Refining a nanobody against a DUF952 domain-containing protein

A tryptophan on a helix is the landmark of this site on the target, a DUF952 domain-containing protein from Pseudomonadota. The binder is a 124-residue nanobody.

Target sequence: MSKIVFKIVTVREWSKATIDGVYSGSADDRRDGFIHLSAQHQLPGTLEKHFKDKGDLVLIAFEASTLGPELKWEQSRGGDLFPHLYGNLSVSEAMWQRHLQNDENGIPRIEEEWFVC

Starting nanobody: QVQLQESGGGLVQAGGSLRLSCATSTHLSSIYAIAWFRQAPGKEREFVAVLVLSDGLTDYANSVKNRFTISRDNAKNTVYLQMNSLKPEDTAVYYCAANLLYTLLKRREEYANWGQGTQVTVSS

Computed backbone of the complex, before any changes:
Amino acid sequence: MSKIVFKIVTVREWSKATIDGVYSGSADDRRDGFIHLSAQHQLPGTLEKHFKDKGDLVLIAFEASTLGPELKWEQSRGGDLFPHLYGNLSVSEAMWQRHLQNDENGIPRIEEEWFVC
Amino acid sequence: QVQLQESGGGLVQAGGSLRLSCATSTHLSSIYAIAWFRQAPGKEREFVAVLVLSDGLTDYANSVKNRFTISRDNAKNTVYLQMNSLKPEDTAVYYCAANLLYTLLKRREEYANWGQGTQVTVSS
Repeated sequence: MSKIVFKIVTVREWSKATIDGVYSGSADDRRDGFIHLSAQHQLPGTLEKHFKDKGDLVLIAFEASTLGPELKWEQSRGGDLFPHLYGNLSVSEAMWQRHLQNDENGIPRIEEEWFVC
Repeated sequence: QVQLQESGGGLVQAGGSLRLSCATSTHLSSIYAIAWFRQAPGKEREFVAVLVLSDGLTDYANSVKNRFTISRDNAKNTVYLQMNSLKPEDTAVYYCAANLLYTLLKRREEYANWGQGTQVTVSS
């Protein structure tokens, strides 16, 4: 199980959360009943599959232990375990935030140096 | 390094208006949010207003809602606080601050870049 989990969120949604203090999830998260998170190794696939050609995204890191028992690792149709949070994200518990720039193919780019302590 | 400079403070009668300016050393597009805080004598610095520069979201402390308006002029790299219907309770040093990190916008601890402040005094 990964020690750090990640949320990809639009700047607009995160801005509302930075004002309110909590993030309640995207429209998809609310429809599904939990916040979709990613482990580090799942980010490239998630970005390509779900966030291609999306602008104005932020990557937010959380320590999994601070999210408590409402963080569950559940199998998707692809067989991998994904972190699902049955609750809200507290903005004050975020470890760091990074604005994402798209590469030449429209896929949001992550940098390896963000993931070293 | 973002440098911030407030101006526009002064002495005003209750019910009057002032406009404060916060000039930044960089283009506003490089800043996530600009907030105004104020500090009355013997009190902690308290949140007044915030503008998220990328999408125009604003929020205000309940004590100033409908009286204060935060706005910007990108060409001048300046954020404004229009203060109407001023009360003696609004007397304070007013500070602008920049947030570059996408963190909590109403907590003064989340701001590393501050101006030197401008005094606003509202007489009864």

Numbering runs sequentially along each chain, without an antibody scheme. The tryptophan is target W14, and its helix also carries V11, R12, S15, K16, T18 and I19. Target V58, Q97 and H99 lie on nearby strands. Every structure and every effect on binding described here comes from computation, with no experiment behind it. All mutations are in the binder, and each round builds on the current lead, initially the starting nanobody.

1. Q: Binder L57, in CDR2, rests against target S15. True or false: with L57Y, the binder is predicted to bind less well than the current lead. A: True, far less well, and L57 stays. The variant has no reliable modelled placement, perhaps because a rigid ring is too bulky beside the helix.

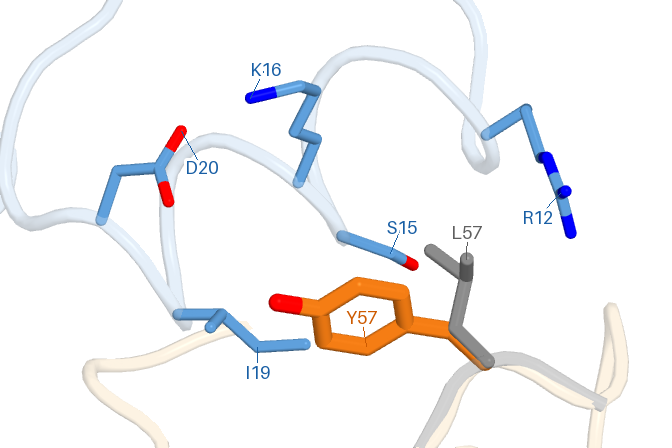
L57Y is overlaid on the earlier pose, with the old side chain gray, the new one orange and target R12, S15, K16 and I19 blue. In every panel, a dashed line is a polar contact in that particular model; the description keeps to bonds found in a majority of the models.

2. Q: Binder Y102, in CDR3, touches target W14, V58, Q97 and H99 and makes a backbone hydrogen bond with W14. Is the Y102F variant expected to hold onto the target as well as before? A: No, it holds on far less well and is dropped. Without its hydroxyl, the ring loses the hydrogen bond and trades target V58 and H99 for T18 and A94. Binder Y32 and V52 lose packing against target S15, while binder L57 gains target K16, suggesting that the whole interface shifts.

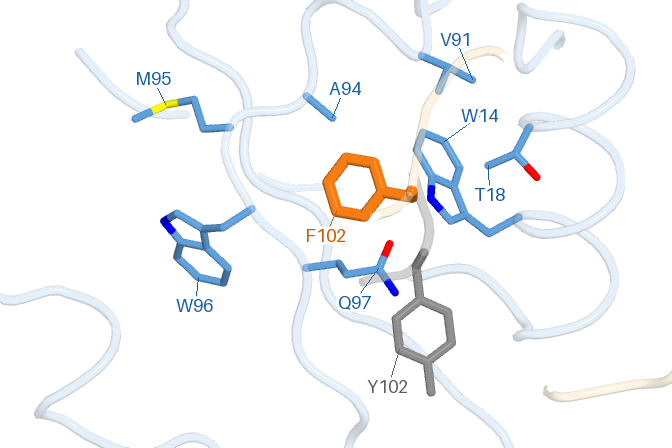
Y102F is shown with target W14, T18, A94 and Q97.

3. Q: Y102F returns alongside N99V, which replaces a CDR3 asparagine with no lasting target contact. Judge this variant: does predicted binding drop? A: No, it climbs, and both mutations enter the current lead. F102 lies against target V11, W14, T18, V58, Q97 and H99, and binder L57 gains target K16. V99 stays off the target, yet it is the only difference from round 2, so it may shape the loop to seat the phenylalanine.

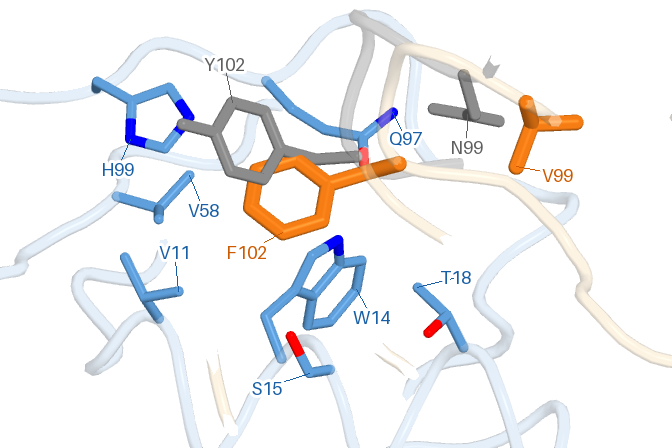
Y102F and N99V are shown with target V11, W14, T18, V58, Q97 and H99.

4. Q: Binder L101, in CDR3, has no persistent contact with the target. How should L101G rank against the current lead in predicted binding? A: Above it, and the mutation is kept. G101 makes no steady contact either, and binder F102 loses target V11, so contacts do not explain the gain. Glycine may let the loop turn more easily.

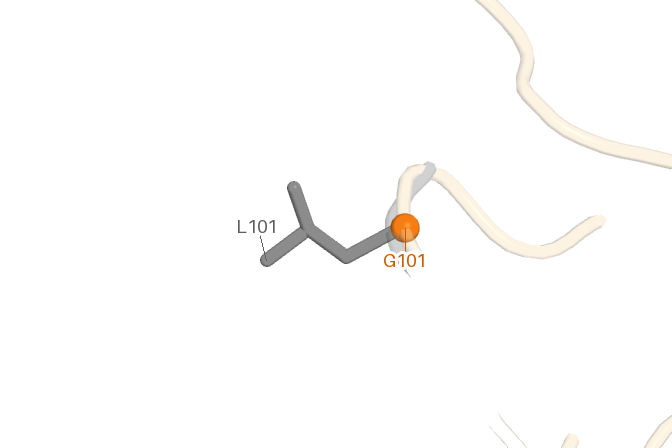
L101G is shown with no target residue near enough to draw.

5. Q: Binder S54, in CDR2, does not consistently reach the target. True or false: with S54R, predicted binding falls below that of the current lead. A: False; it is about the same, and S54 stays. The arginine touches target V11 and forms a salt bridge with target D56. The cost of desolvating and ordering a long, charged side chain may cancel those gains.

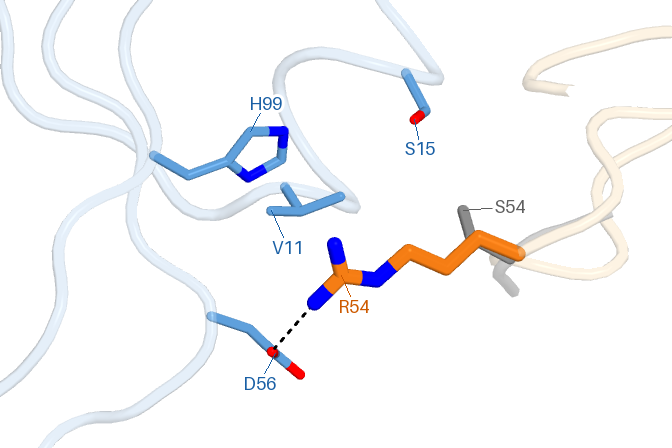
S54R is shown with target V11, S15, D56 and H99.

6. Q: Binder L104, in CDR3, covers target G21, V91 and S92. Does the modelled L104V variant still hold on as well? A: Yes, about as well, though it is not adopted. Valine keeps V91 and S92 but loses G21, while binder L105 gains target I19. This patch seems to accept a shorter aliphatic side chain.

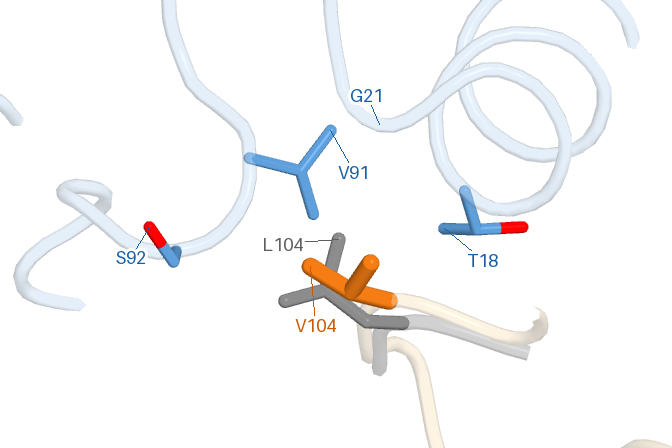
L104V is shown with target T18, G21, V91 and S92.

7. Q: Binder Y32, in CDR1, hydrogen-bonds to target S15 and T18, while binder F102 contacts target W14, T18, V58, Q97 and H99. Judge Y32F with F102V: does predicted binding drop? A: Yes, steeply, and neither is kept. No dependable binding arrangement emerges. A hydroxyl and a ring disappear together, so this round alone cannot divide the blame.

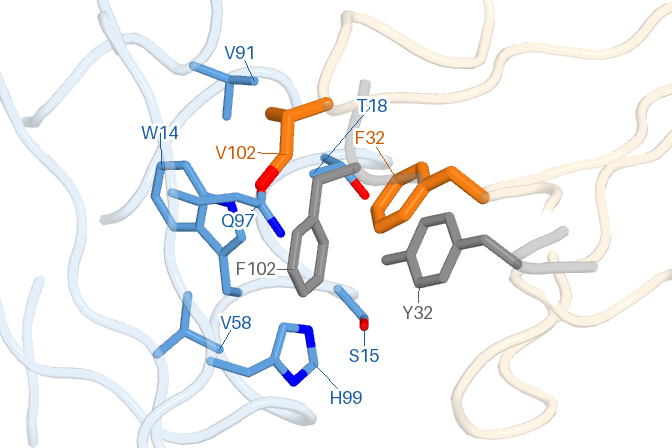
F102V and Y32F are shown with target W14, S15, T18, V58, Q97 and H99.

8. Q: F102V alone replaces the ring that spans the target's helix and strands. How should it rank against the current lead in predicted binding? A: Far below, so F102 stays. Valine retains target T18 and Q97 but loses W14, V58 and H99, probably because it is too short. This mutation could by itself account for round 7.

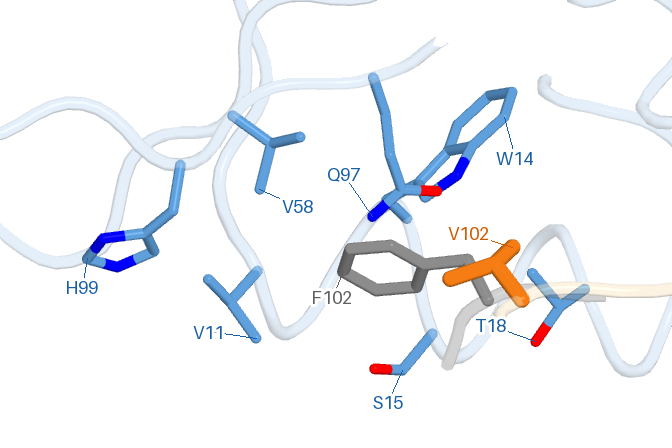
F102V is shown with target W14, T18, V58, Q97 and H99.

9. Q: F102N puts an amide in place of that same ring, and T103H replaces a CDR3 threonine that only grazes target T18. True or false: the pair is predicted to bind less well than the current lead. A: True, by a wide margin, and both are discarded. The binder's position becomes uncertain. A small polar group probably suits target W14 and V58 poorly, but the histidine may also contribute.

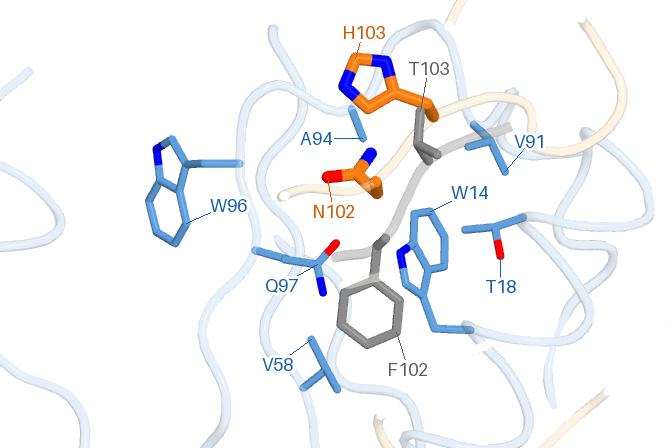
F102N and T103H are shown with target W14, T18, V58 and Q97.

10. Q: Binder Y32 bonds to target S15 and T18, and binder L57 now lies along target R12, S15 and K16. With Y32W and L57I, is the binder expected to hold on as well as before? A: No, far less well, and the current lead stands. W32 touches only target V11, I57 keeps only R12, and binder V52 loses target I19. The grip on the helix seems to loosen at both positions, so neither mutation can be singled out here.

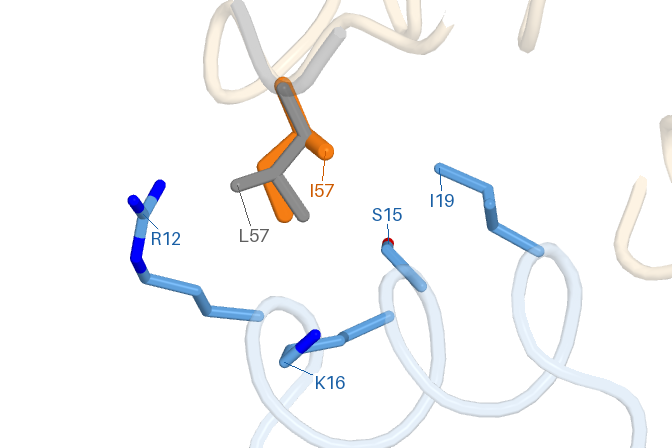
L57I is shown with target R12, S15, K16 and I19.

11. Q: Y32F removes the hydroxyl beside target S15 and T18, while F102Y adds one to the ring against target W14 and the strands. Judge the pair: does computed binding drop? A: No, it holds roughly steady, and the current lead is unchanged. F32 touches S15 and T18 without hydrogen bonds, while Y102 keeps the ring's contacts and hydrogen-bonds to target H99. Binder V52 and L104 lose target I19 and S92, respectively. Gains and losses may offset each other, or both swaps may be mild.

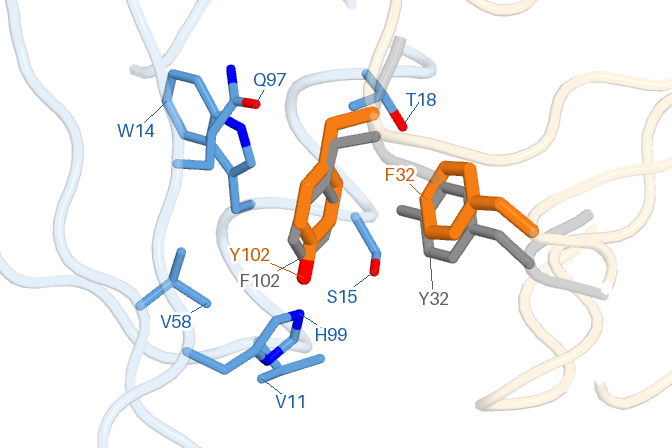
F102Y and Y32F are shown with target W14, S15, T18 and H99.

12. Q: Binder V50, in CDR2, and T103 just brush target I19 and T18, respectively. How should V50I with T103L rank against the current lead in predicted binding? A: Far below, and neither is retained. The variant cannot be placed on the target with confidence. One or both positions may lack room for a larger side chain.

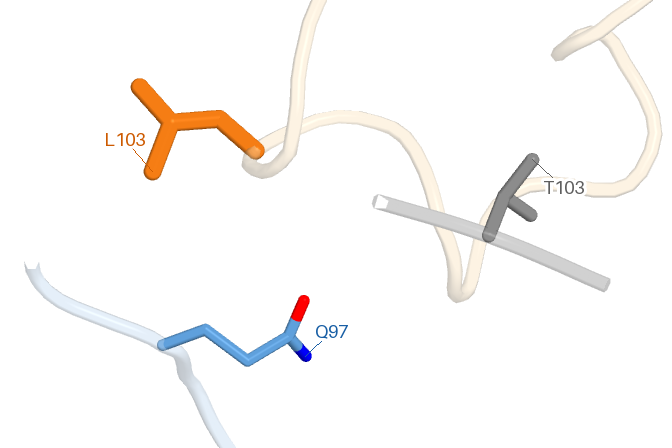
T103L is overlaid on the earlier pose beside target Q97.

13. Q: Binder D59, in CDR2, leans on target I19, and binder Y32 bonds to target S15 and T18. True or false: with Y32S and D59F, the binder is predicted to bind less well. A: True, much less well, so both are set aside. No trustworthy complex is found. Serine may be too short to reach the helix, or phenylalanine may crowd I19; the two effects are not separated.

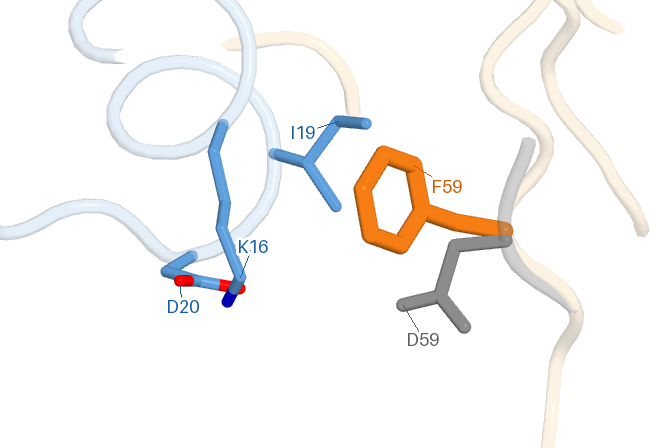
D59F is overlaid on the earlier pose beside target K16, I19 and D20.

14. Q: Y32W alone enlarges the ring at target S15 and T18. Does the modelled variant hold on as well as before? A: No, far less well, and Y32 stays. W32 gives up both hydrogen bonds and touches target V11 instead. Binder D55 gains packing against target R12, but binder V52 loses target I19. The indole seems too large for the tyrosine's place, which could explain round 10 without L57I.

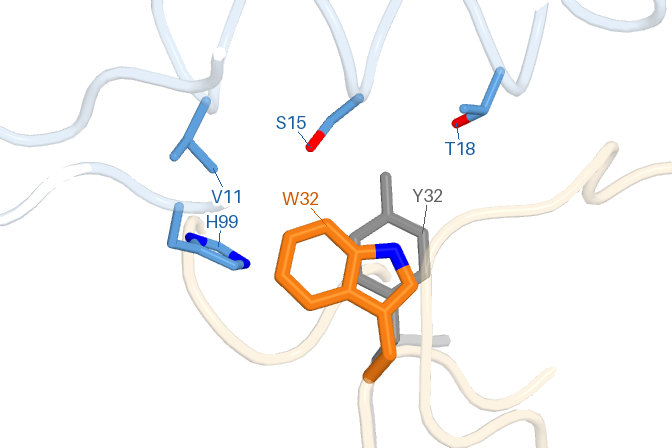
Y32W is shown with target V11, S15, T18 and H99.

15. Q: F102K puts a flexible, charged chain where the ring meets target W14, T18, V58, Q97 and H99. Judge the variant: does predicted binding drop? A: Yes, sharply, and F102 remains. No convincing bound arrangement appears. Lysine lacks a flat face, and burying its charge beside W14 and V58 is probably costly.

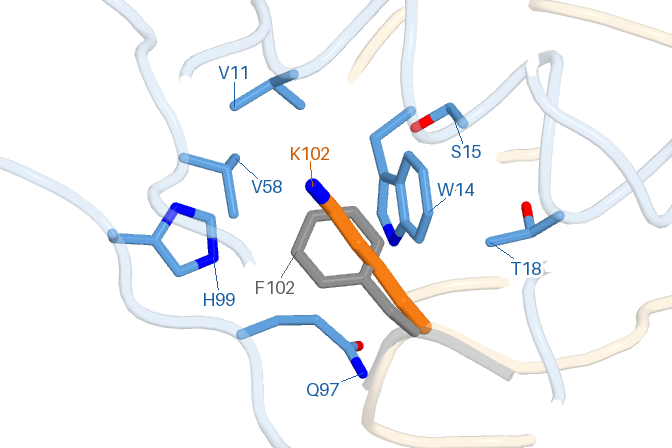
F102K is overlaid on the earlier pose among target W14, T18, V58, Q97 and H99.

16. Q: Y32H puts a smaller polar ring in place of the tyrosine bonded to target S15 and T18. How should it rank against the current lead in predicted binding? A: Below, though by less than Y32W, and it is not kept. Histidine only skims those two residues, probably lacking the reach to bond or pack well.

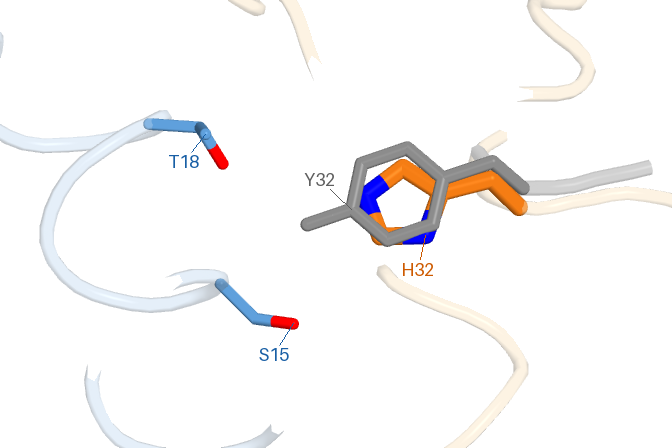
Y32H is shown with target S15 and T18.

17. Q: Binder D55, in CDR2, has a backbone hydrogen bond with target R12. True or false: with D55E, the binder is predicted to bind less well than the current lead. A: False; it binds better, and the mutation is kept. E55 preserves that bond, nestles against target V11 and R12, and forms a salt bridge with R12. The extra methylene likely brings the carboxylate within reach of the arginine's charge.

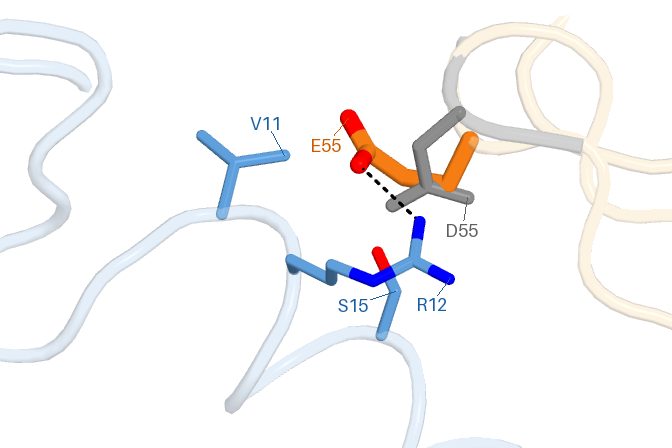
D55E is shown with target V11, R12 and S15.

The best design carries D55E, N99V, L101G and Y102F. It is predicted to bind far better than the starting nanobody, and its interface is modelled with confidence.

Final sequence: QVQLQESGGGLVQAGGSLRLSCATSTHLSSIYAIAWFRQAPGKEREFVAVLVLSEGLTDYANSVKNRFTISRDNAKNTVYLQMNSLKPEDTAVYYCAAVLGFTLLKRREEYANWGQGTQVTVSS

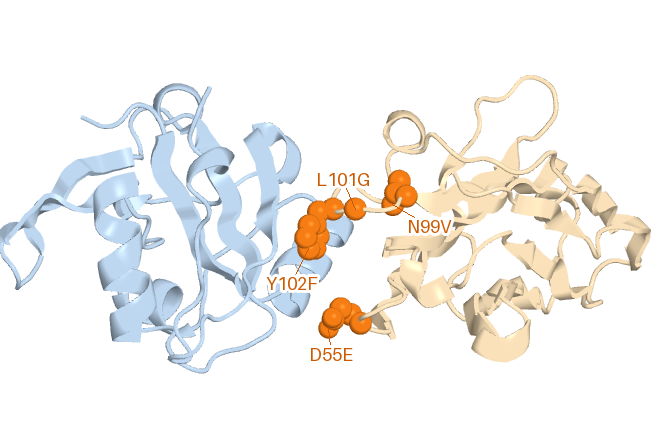
The final complex is shown with the target pale blue, the binder pale orange and the side chains changed from the start as orange spheres.

The predictions favor an aromatic ring at binder position 102, bridging target W14 and T18 on the helix and V58, Q97 and H99 on the strands. Phenylalanine serves when paired with binder V99, and tyrosine also appears compatible. Binder V99 and G101 help without steady target contact, presumably through loop shape. At binder position 32, tyrosine is favored for its hydrogen bonds to target S15 and T18, although phenylalanine is tolerated alongside F102Y. At binder position 55, glutamate is favored opposite target R12.

Around these, the modelled interface places binder L57 along target R12, S15 and K16, and binder V52 and D59 against target I19. Leucine or valine at binder position 104 covers target V91 and S92, and binder L105 bonds backbone to backbone with target T18.

The predictions argue against valine or lysine at binder position 102, tryptophan or histidine at 32, and tyrosine at 57. They also disfavor F102N with T103H, V50I with T103L, and Y32S with D59F, each judged only as a pair. Added contacts do not guarantee a predicted gain, as S54R shows.